# Editing a minibinder against a DUF1934 protein

The target is a DUF1934 domain-containing protein from Pseudobutyrivibrio.

Target sequence: MAGTSCKISLCSRQRMGGDQEISEESYLGSFIERGDKKYLSYKRTTEDGVVDCLISFNRREFTLTQKGSLSSKIELRPGEKTVNKYSTSVGNLSIEIFTRRYELIEQKDDIRIGIEYDIITGVDSIQTTMDIKVKIKGEA

Starting binder sequence: SIKKAKELVQLQRELVNGGQSPQTIALVMLDELGSPQEFREFIAAAEADPFTPEQLKRVEETLALMRKYVRERPDIFNKRKRN

Backbone model:
Amino acid sequence: MAGTSCKISLCSRQRMGGDQEISEESYLGSFIERGDKKYLSYKRTTEDGVVDCLISFNRREFTLTQKGSLSSKIELRPGEKTVNKYSTSVGNLSIEIFTRRYELIEQKDDIRIGIEYDIITGVDSIQTTMDIKVKIKGEA
Amino acid sequence: SIKKAKELVQLQRELVNGGQSPQTIALVMLDELGSPQEFREFIAAAEADPFTPEQLKRVEETLALMRKYVRERPDIFNKRKRN
């Protein structure tokens, strides 16, 4: 499938200790299917430049790859700890992430992805909940 | 395999014809490739394919981006478990 326009809404909540942060983001992008794997392609504009983003997902795993003014690859698999690598201004960083829940609900023109995961930082962890809603446009 | 490489060249053609950006195509292709060997096989198949002149600019941009991304992060390939 060559790709279909979509709107991607991301809502995330991060908690560490008593502190909480909520972010809501919306993007126009492309939805691409290949077998049982699906892709969401979109661009983020940051203070440091454009970041090209690709979400790859199926029933068992979710991957976010970012390239541009930053570089990262995040793999999330339910019930597993994964090592995720980032390029930062001070060097490369490896972060362990444990995925507690991964829920995928697919309908004809709507996709919902719910993910709960912990970023392991030694003494404390960052508890993250991410909800992604995708509206696929049936025509150009 | 050579069969997988040819399938991925066809996927690349479909994405080019669908108007996807070179960045999107490069990332999708790298996600579909599981190893440096598969990457080399894909590159060889793409370079041998009779793309139209209209397609060639986008294909060349995509291949250049893929080489750049692999050079920067050799672990960018998505690893698949056998079924």
């Amino acid at each position: 499938m060559a790709g279909t326009s979509c709107k991607i809404s991301l809502c995330s909540r991060q908690r560490m200790g008593g502190d909480q942060e909520i972010s809501e983001e919306s993007y126009l992008g492309s939805f691409i299917e290949r077998g049982d794997k699906k892709y969401l392609s979109y661009k983020r504009t940051t203070e440091d430049g454009v970041v090209d983003c690709l979400i790859s997902f199926n029933r068992r795993e979710f991957t976010l790859t970012q390239k541009g003014s930053l570089s990262s690859k995040i793999e999330l698999r339910p019930g597993e700890k994964t090592v995720n690598k980032y390029s930062t201004s001070v060097g490369n960083l490896s972060i362990e992430i444990f995925t507690r829940r991964y829920e995928l609900i697919e309908q004809k023109d709507d996709i919902r992805i719910g993910i709960e995961y912990d970023i392991i930082t030694g003494v404390d962890s960052i508890q993250t909940t991410m909800d992604i809603k995708v509206k696929i446009k049936g025509e150009a | 395999s050579i069969k997988k490489a040819k399938e991925l060249v066809q996927l690349q053609r479909e994405l080019v014809n669908g108007g996807q950006s070179p960045q999107t195509i490069a990332l999708v292709m790298l996600d579909e490739l599981g190893s440096p060997q598969e990457f080399r096989e894909f590159i060889a198949a793409a370079e041998a394919d009779p793309f139209t002149p209209e397609q060639l600019k986008r294909v060349e941009e995509t291949l250049a981006l893929m080489r750049k991304y692999v050079r920067e992060r050799p672990d960018i390939f998505n690893k698949r478990k056998r079924n």

All structures and binding changes here are computed rather than measured, and reflect how a structure prediction model judges each variant's interface.

## Step 1

Problem: Binder R58, in helix 4, makes no lasting target contact, while loop residue R80 sits near the target's similarly charged K37. What do R58I and R80N do together?

Solution: Predicted binding is stronger, and this variant becomes the current lead. N80 rests against target R77, and binder E72 gains a salt bridge to target K67. Relief of charge repulsion is a plausible cause, though neither edit is tested alone.

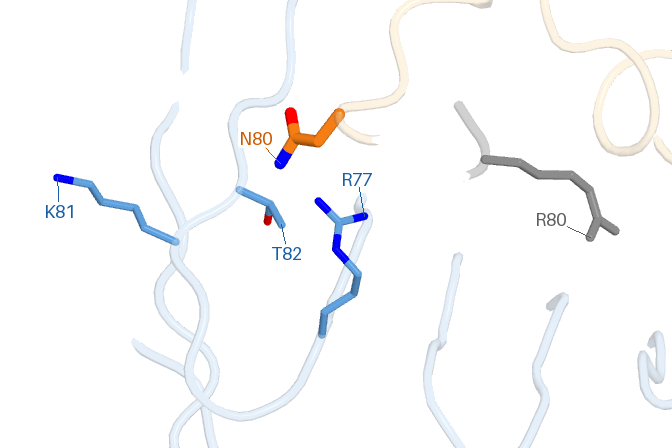
R80N with target R77, K81 and T82, the old binder overlaid on the new pose (old side chain gray, new orange, target residues blue). Dashes in these pictures mark polar contacts in a single prediction; the text goes by what most predictions agree on, which may be fewer bonds.

## Step 2

Problem: N17, in the binder's helix 1, has no stable contact with the target. Does N17K matter?

Solution: Predicted binding is essentially unchanged, so the current lead stays. The lysine finds no partner either, which probably explains the indifference.

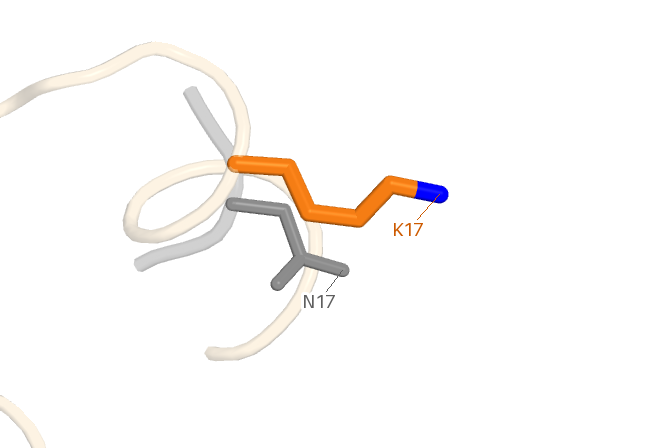
N17K, with no target residue near enough to draw.

## Step 3

Problem: Binder Q23, in helix 2, lies against target D52. What happens when Q23R places a positive charge there?

Solution: The predicted effect is negative, and the edit is dropped. R23 forms a salt bridge with D52, but despite gains at binder N80, bonds to target S30, K67 and K73 disappear. Target K43 is also nearby and may make this spot less welcoming to a positive charge.

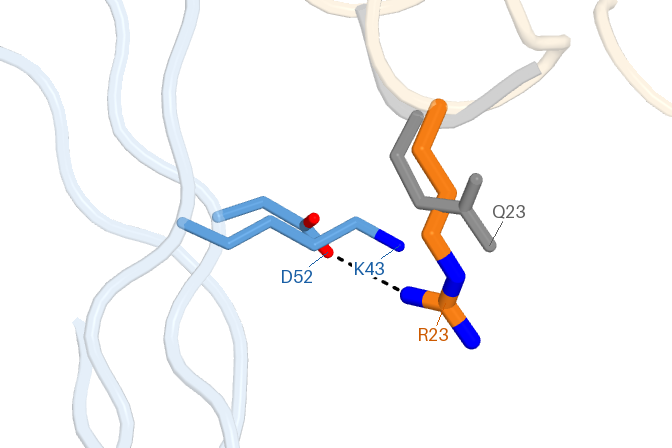
Q23R with target K43 and D52.

## Step 4

Problem: Binder E14, in helix 1, grazes target A2, and binder E72, in helix 4, pairs with target K67. How do E14Y and E72H fare?

Solution: The variant is predicted to bind about as well as the current lead, which stands. Y14 leans on target M1 and A2 and hydrogen-bonds to the M1 backbone, while H72 gives up the salt bridge. Gain and loss may cancel, or both may be minor.

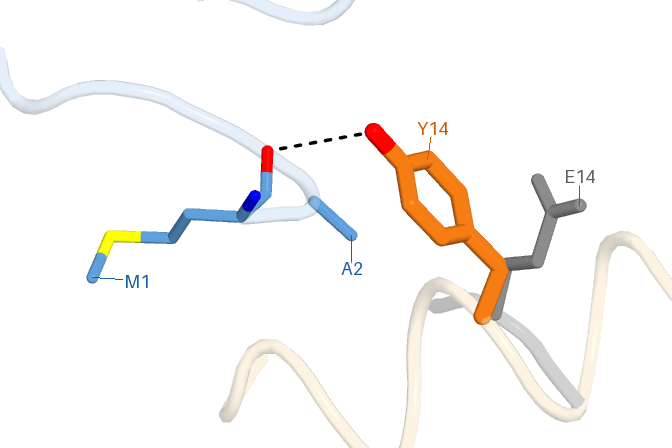
E14Y with target M1 and A2.

## Step 5

Problem: Binder L11, in helix 1, rests on target R34. What follows from the polar replacement L11Q?

Solution: The predicted effect is neutral, and leucine stays. Q11 still touches R34 and adds a hydrogen bond to it, while contacts elsewhere come and go. That bond may merely repay the cost of taking polar groups out of water.

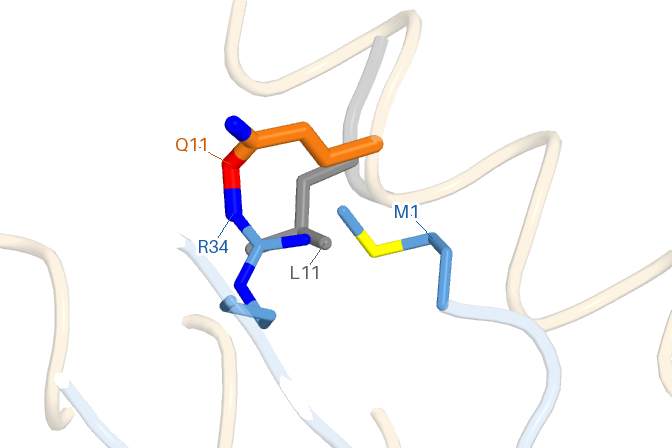
L11Q with target M1 and R34.

## Step 6

Problem: In the binder's helix 1, L11 touches target R34, and L15 covers target A2 and I32. What should we expect of L11E with L15A?

Solution: Predicted binding is far weaker, and both edits are discarded. E11 makes a salt bridge with R34, but A15 touches only target M1, and binder Q20 loses its hydrogen bonds to target A2 and S30. Losing the leucine's hydrophobic bulk may be responsible, although the two edits are not separated.

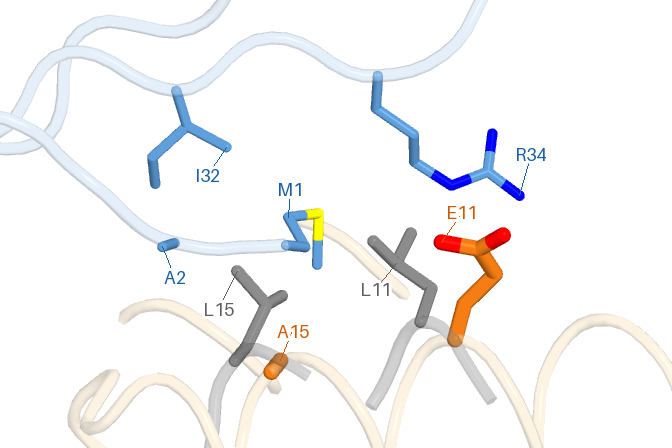
L11E and L15A with target M1, A2, I32 and R34.

## Step 7

Problem: Binder L15 meets target A2 and I32, while binder Y69, in helix 4, lies along target K67. What comes of L15V and Y69A?

Solution: The pair is expected to hurt greatly and is not kept. V15 no longer holds a target contact, A69 only brushes K67, and backbone bonds to target A2 and K73 vanish. Both side chains seem too short for their partners, but either could account for most of the loss.

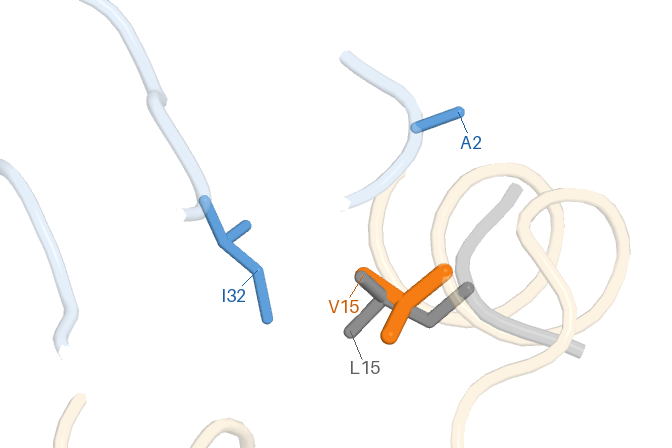
L15V with target A2 and I32.

## Step 8

Problem: Binder D31, in helix 2, forms a salt bridge with target K37 and hydrogen bonds with target Y39 and S56. What does D31R do?

Solution: This variant is predicted to bind far more weakly and is set aside. The binder adopts a different pose, with R31 bonding to the backbone of target S94. A long, positive side chain beside K37 is probably incompatible with the original polar network.

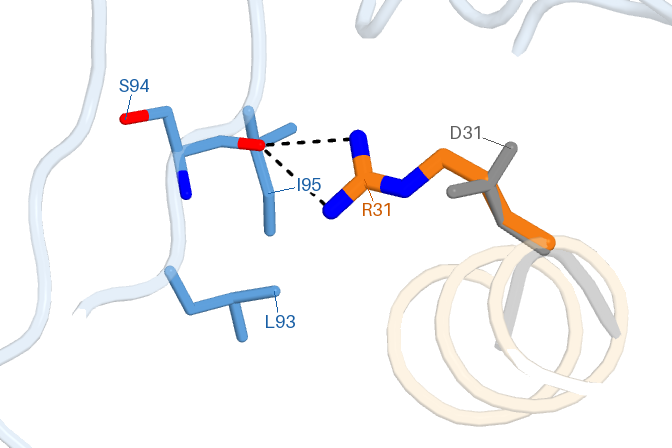
D31R with target L93, S94 and I95, the old binder overlaid on the new pose.

## Step 9

Problem: Binder Y69 contacts target K67, and the binder's loop residue D75 just reaches target K85. How do Y69W and D75E change things?

Solution: Together they are expected to help, and both enter the current lead. W69 stays against K67, binder E75 hydrogen-bonds to the backbone of target S87, and binder N80 gains contacts, though binder E72 loses its salt bridge. A broader ring along the lysine and a longer reach from the loop could each contribute.

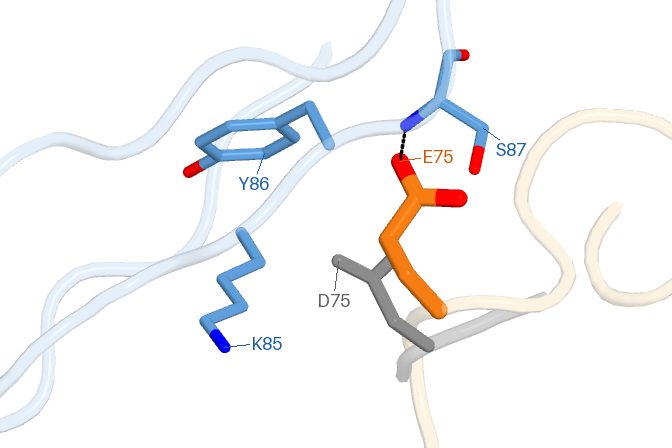
D75E with target K85, Y86 and S87.

## Step 10

Problem: Binder D31 engages target K37, Y39 and S56, while the binder's loop residue R82 sits near another positive charge, target R77. What is the result of D31H with R82V?

Solution: Predicted binding is weaker, so neither edit carries forward. H31 retains the hydrogen bonds to Y39 and S56 but lacks the salt bridge, and V82 settles against target K81 and V83. The missing negative charge is a likely cause, though R82V could share the blame.

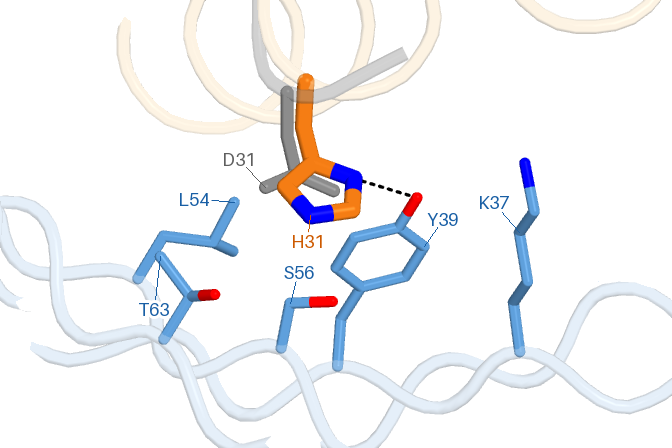
D31H with target K37, Y39, L54, S56 and T63.

## Step 11

Problem: Binder E32, in helix 2, has a salt bridge to target R34 and a hydrogen bond to target Y39. What if E32Q removes its charge?

Solution: Predicted binding hardly moves, and the current lead is retained. Q32 lets go of R34 but keeps the bond to Y39, which suggests that this particular salt bridge is dispensable.

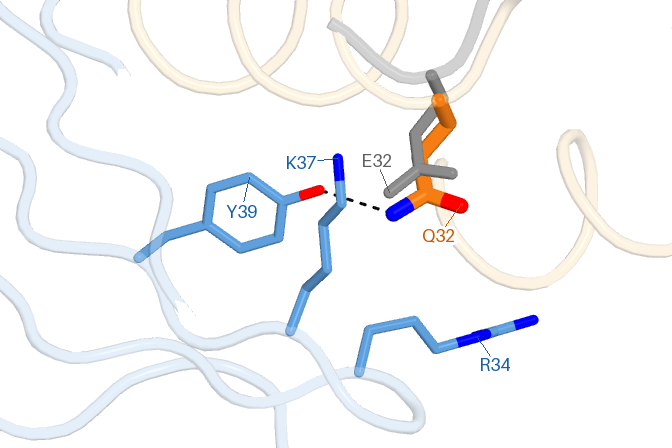
E32Q with target R34, K37 and Y39.

## Step 12

Problem: Binder Q23 still lies against target D52. How does the site respond to Q23E?

Solution: No real change in binding is predicted, so glutamine remains. E23 forms a salt bridge with target K43 while sitting close to the negative D52. Attraction and repulsion plausibly offset each other.

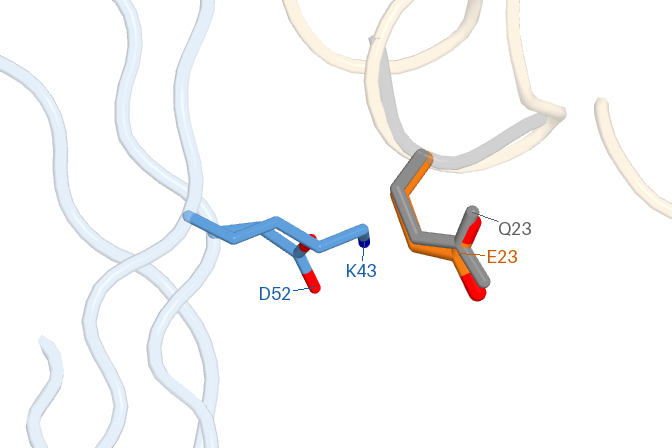
Q23E with target K43 and D52.

## Step 13

Problem: In the current lead, L11 touches target M1 and R34. What does an aromatic ring, L11F, do here?

Solution: The variant is predicted to bind more tightly and becomes the current lead. F11 lies against target I32 and R34, and binder E7 gains a salt bridge to R34. The ring likely covers the isoleucine and the arginine's hydrocarbon stem better than leucine or glutamine can.

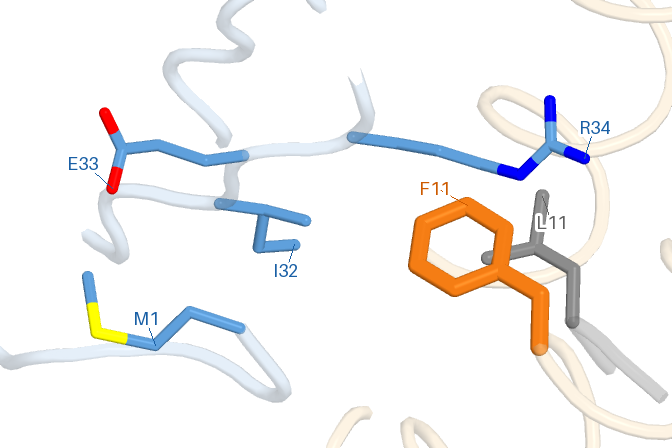
L11F with target M1, I32, E33 and R34.

## Step 14

Problem: Binder D31 and E32 pair with target K37 and R34 respectively, and both bond to target Y39. Where do D31N and E32S leave the design?

Solution: The predicted effect is strongly negative, and the current lead stays. The model cannot place this binder reliably, so there are no new contacts to interpret. Since E32Q is tolerated, suspicion falls on the charge lost at position 31, but the short serine may matter too.

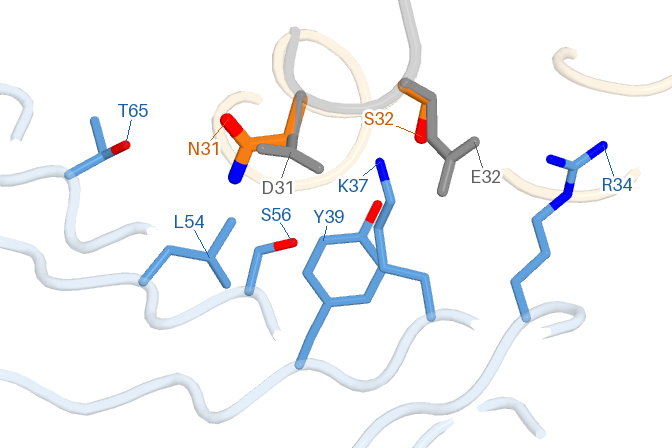
D31N and E32S, overlaid on the earlier pose, with target R34, K37, Y39, L54, S56 and T65.

## Step 15

Problem: Binder Q23 contacts target D52, and binder W69 contacts target K67. What happens with Q23K and W69K?

Solution: Binding is predicted to be much weaker, and the pair is rejected. K23 forms a salt bridge with D52 and K69 still touches K67, while binder T24 loses its snug fit with target S41. Positive charges near target K43 and K67, or the lost ring, may explain this; their shares are unknown.

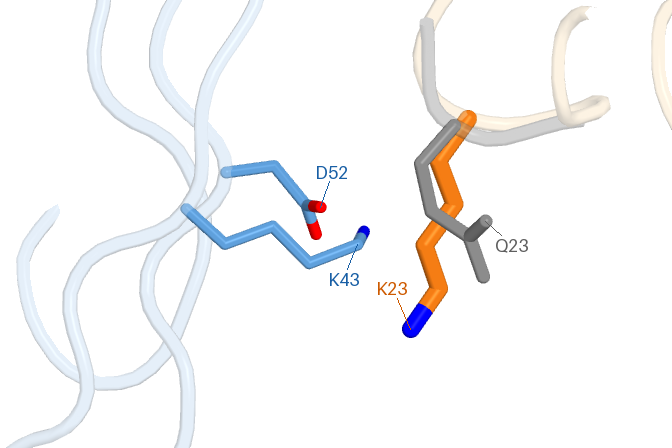
Q23K with target K43 and D52.

## Step 16

Problem: Binder L27, in helix 2, sits against target D52 and L54. What is the effect of L27A?

Solution: The edit is expected to hurt, and leucine is kept. A27 reaches only L54, and binder E7 loses its salt bridge to target R34. A methyl group presumably buries too little of the strand's surface.

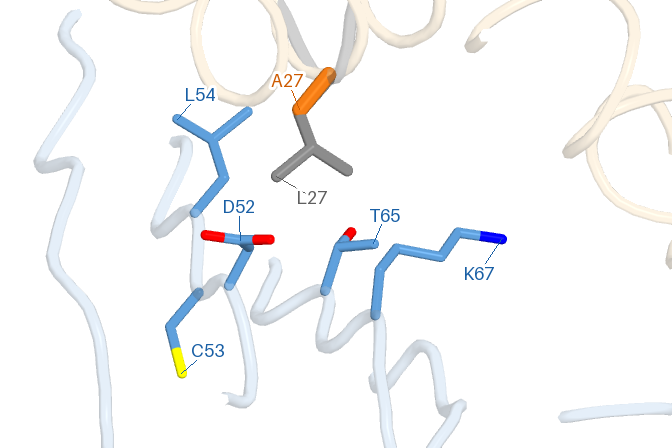
L27A with target D52, C53, L54, T65 and K67.

## What this target wants

The best design comes from step 13. It carries L11F, R58I, Y69W, D75E and R80N, and is predicted to bind far more tightly than the start, with a confidently modelled interface.

Final binder sequence: SIKKAKELVQFQRELVNGGQSPQTIALVMLDELGSPQEFREFIAAAEADPFTPEQLKIVEETLALMRKWVRERPEIFNKNKRN

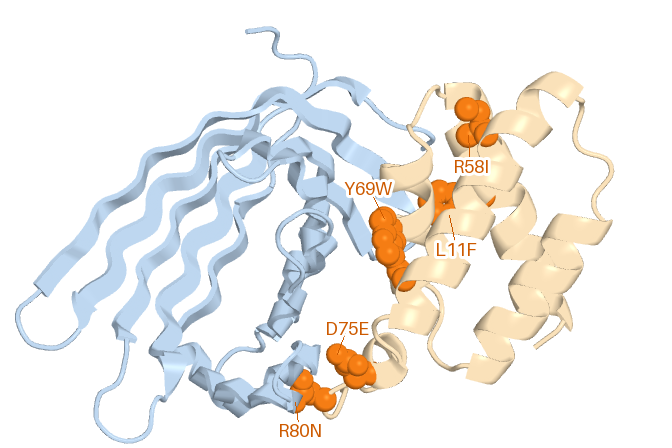
The final complex, with the target pale blue, the binder pale orange and side chains that differ from the start as orange spheres.

The predictions favor substantial hydrophobic side chains against the target's strands: binder F11 on target I32 and R34, and binder L27 on target D52 and L54. Paired edits also point to leucine at binder position 15 and an aromatic ring at 69.

Among the binder's polar positions, they favor aspartate at 31, facing target K37, Y39 and S56; every variant that replaces it fares worse. Positions 23 and 32 each accept glutamine or glutamate. In the binder's terminal loop, E75 and N80 bond to the target's backbone, though each arrives alongside another edit.

The predictions argue against shrinking the hydrophobic contacts and against placing positive charge at binder positions 23 and 31. A new salt bridge alone is a poor guide, because nearby charges and lost packing may outweigh it.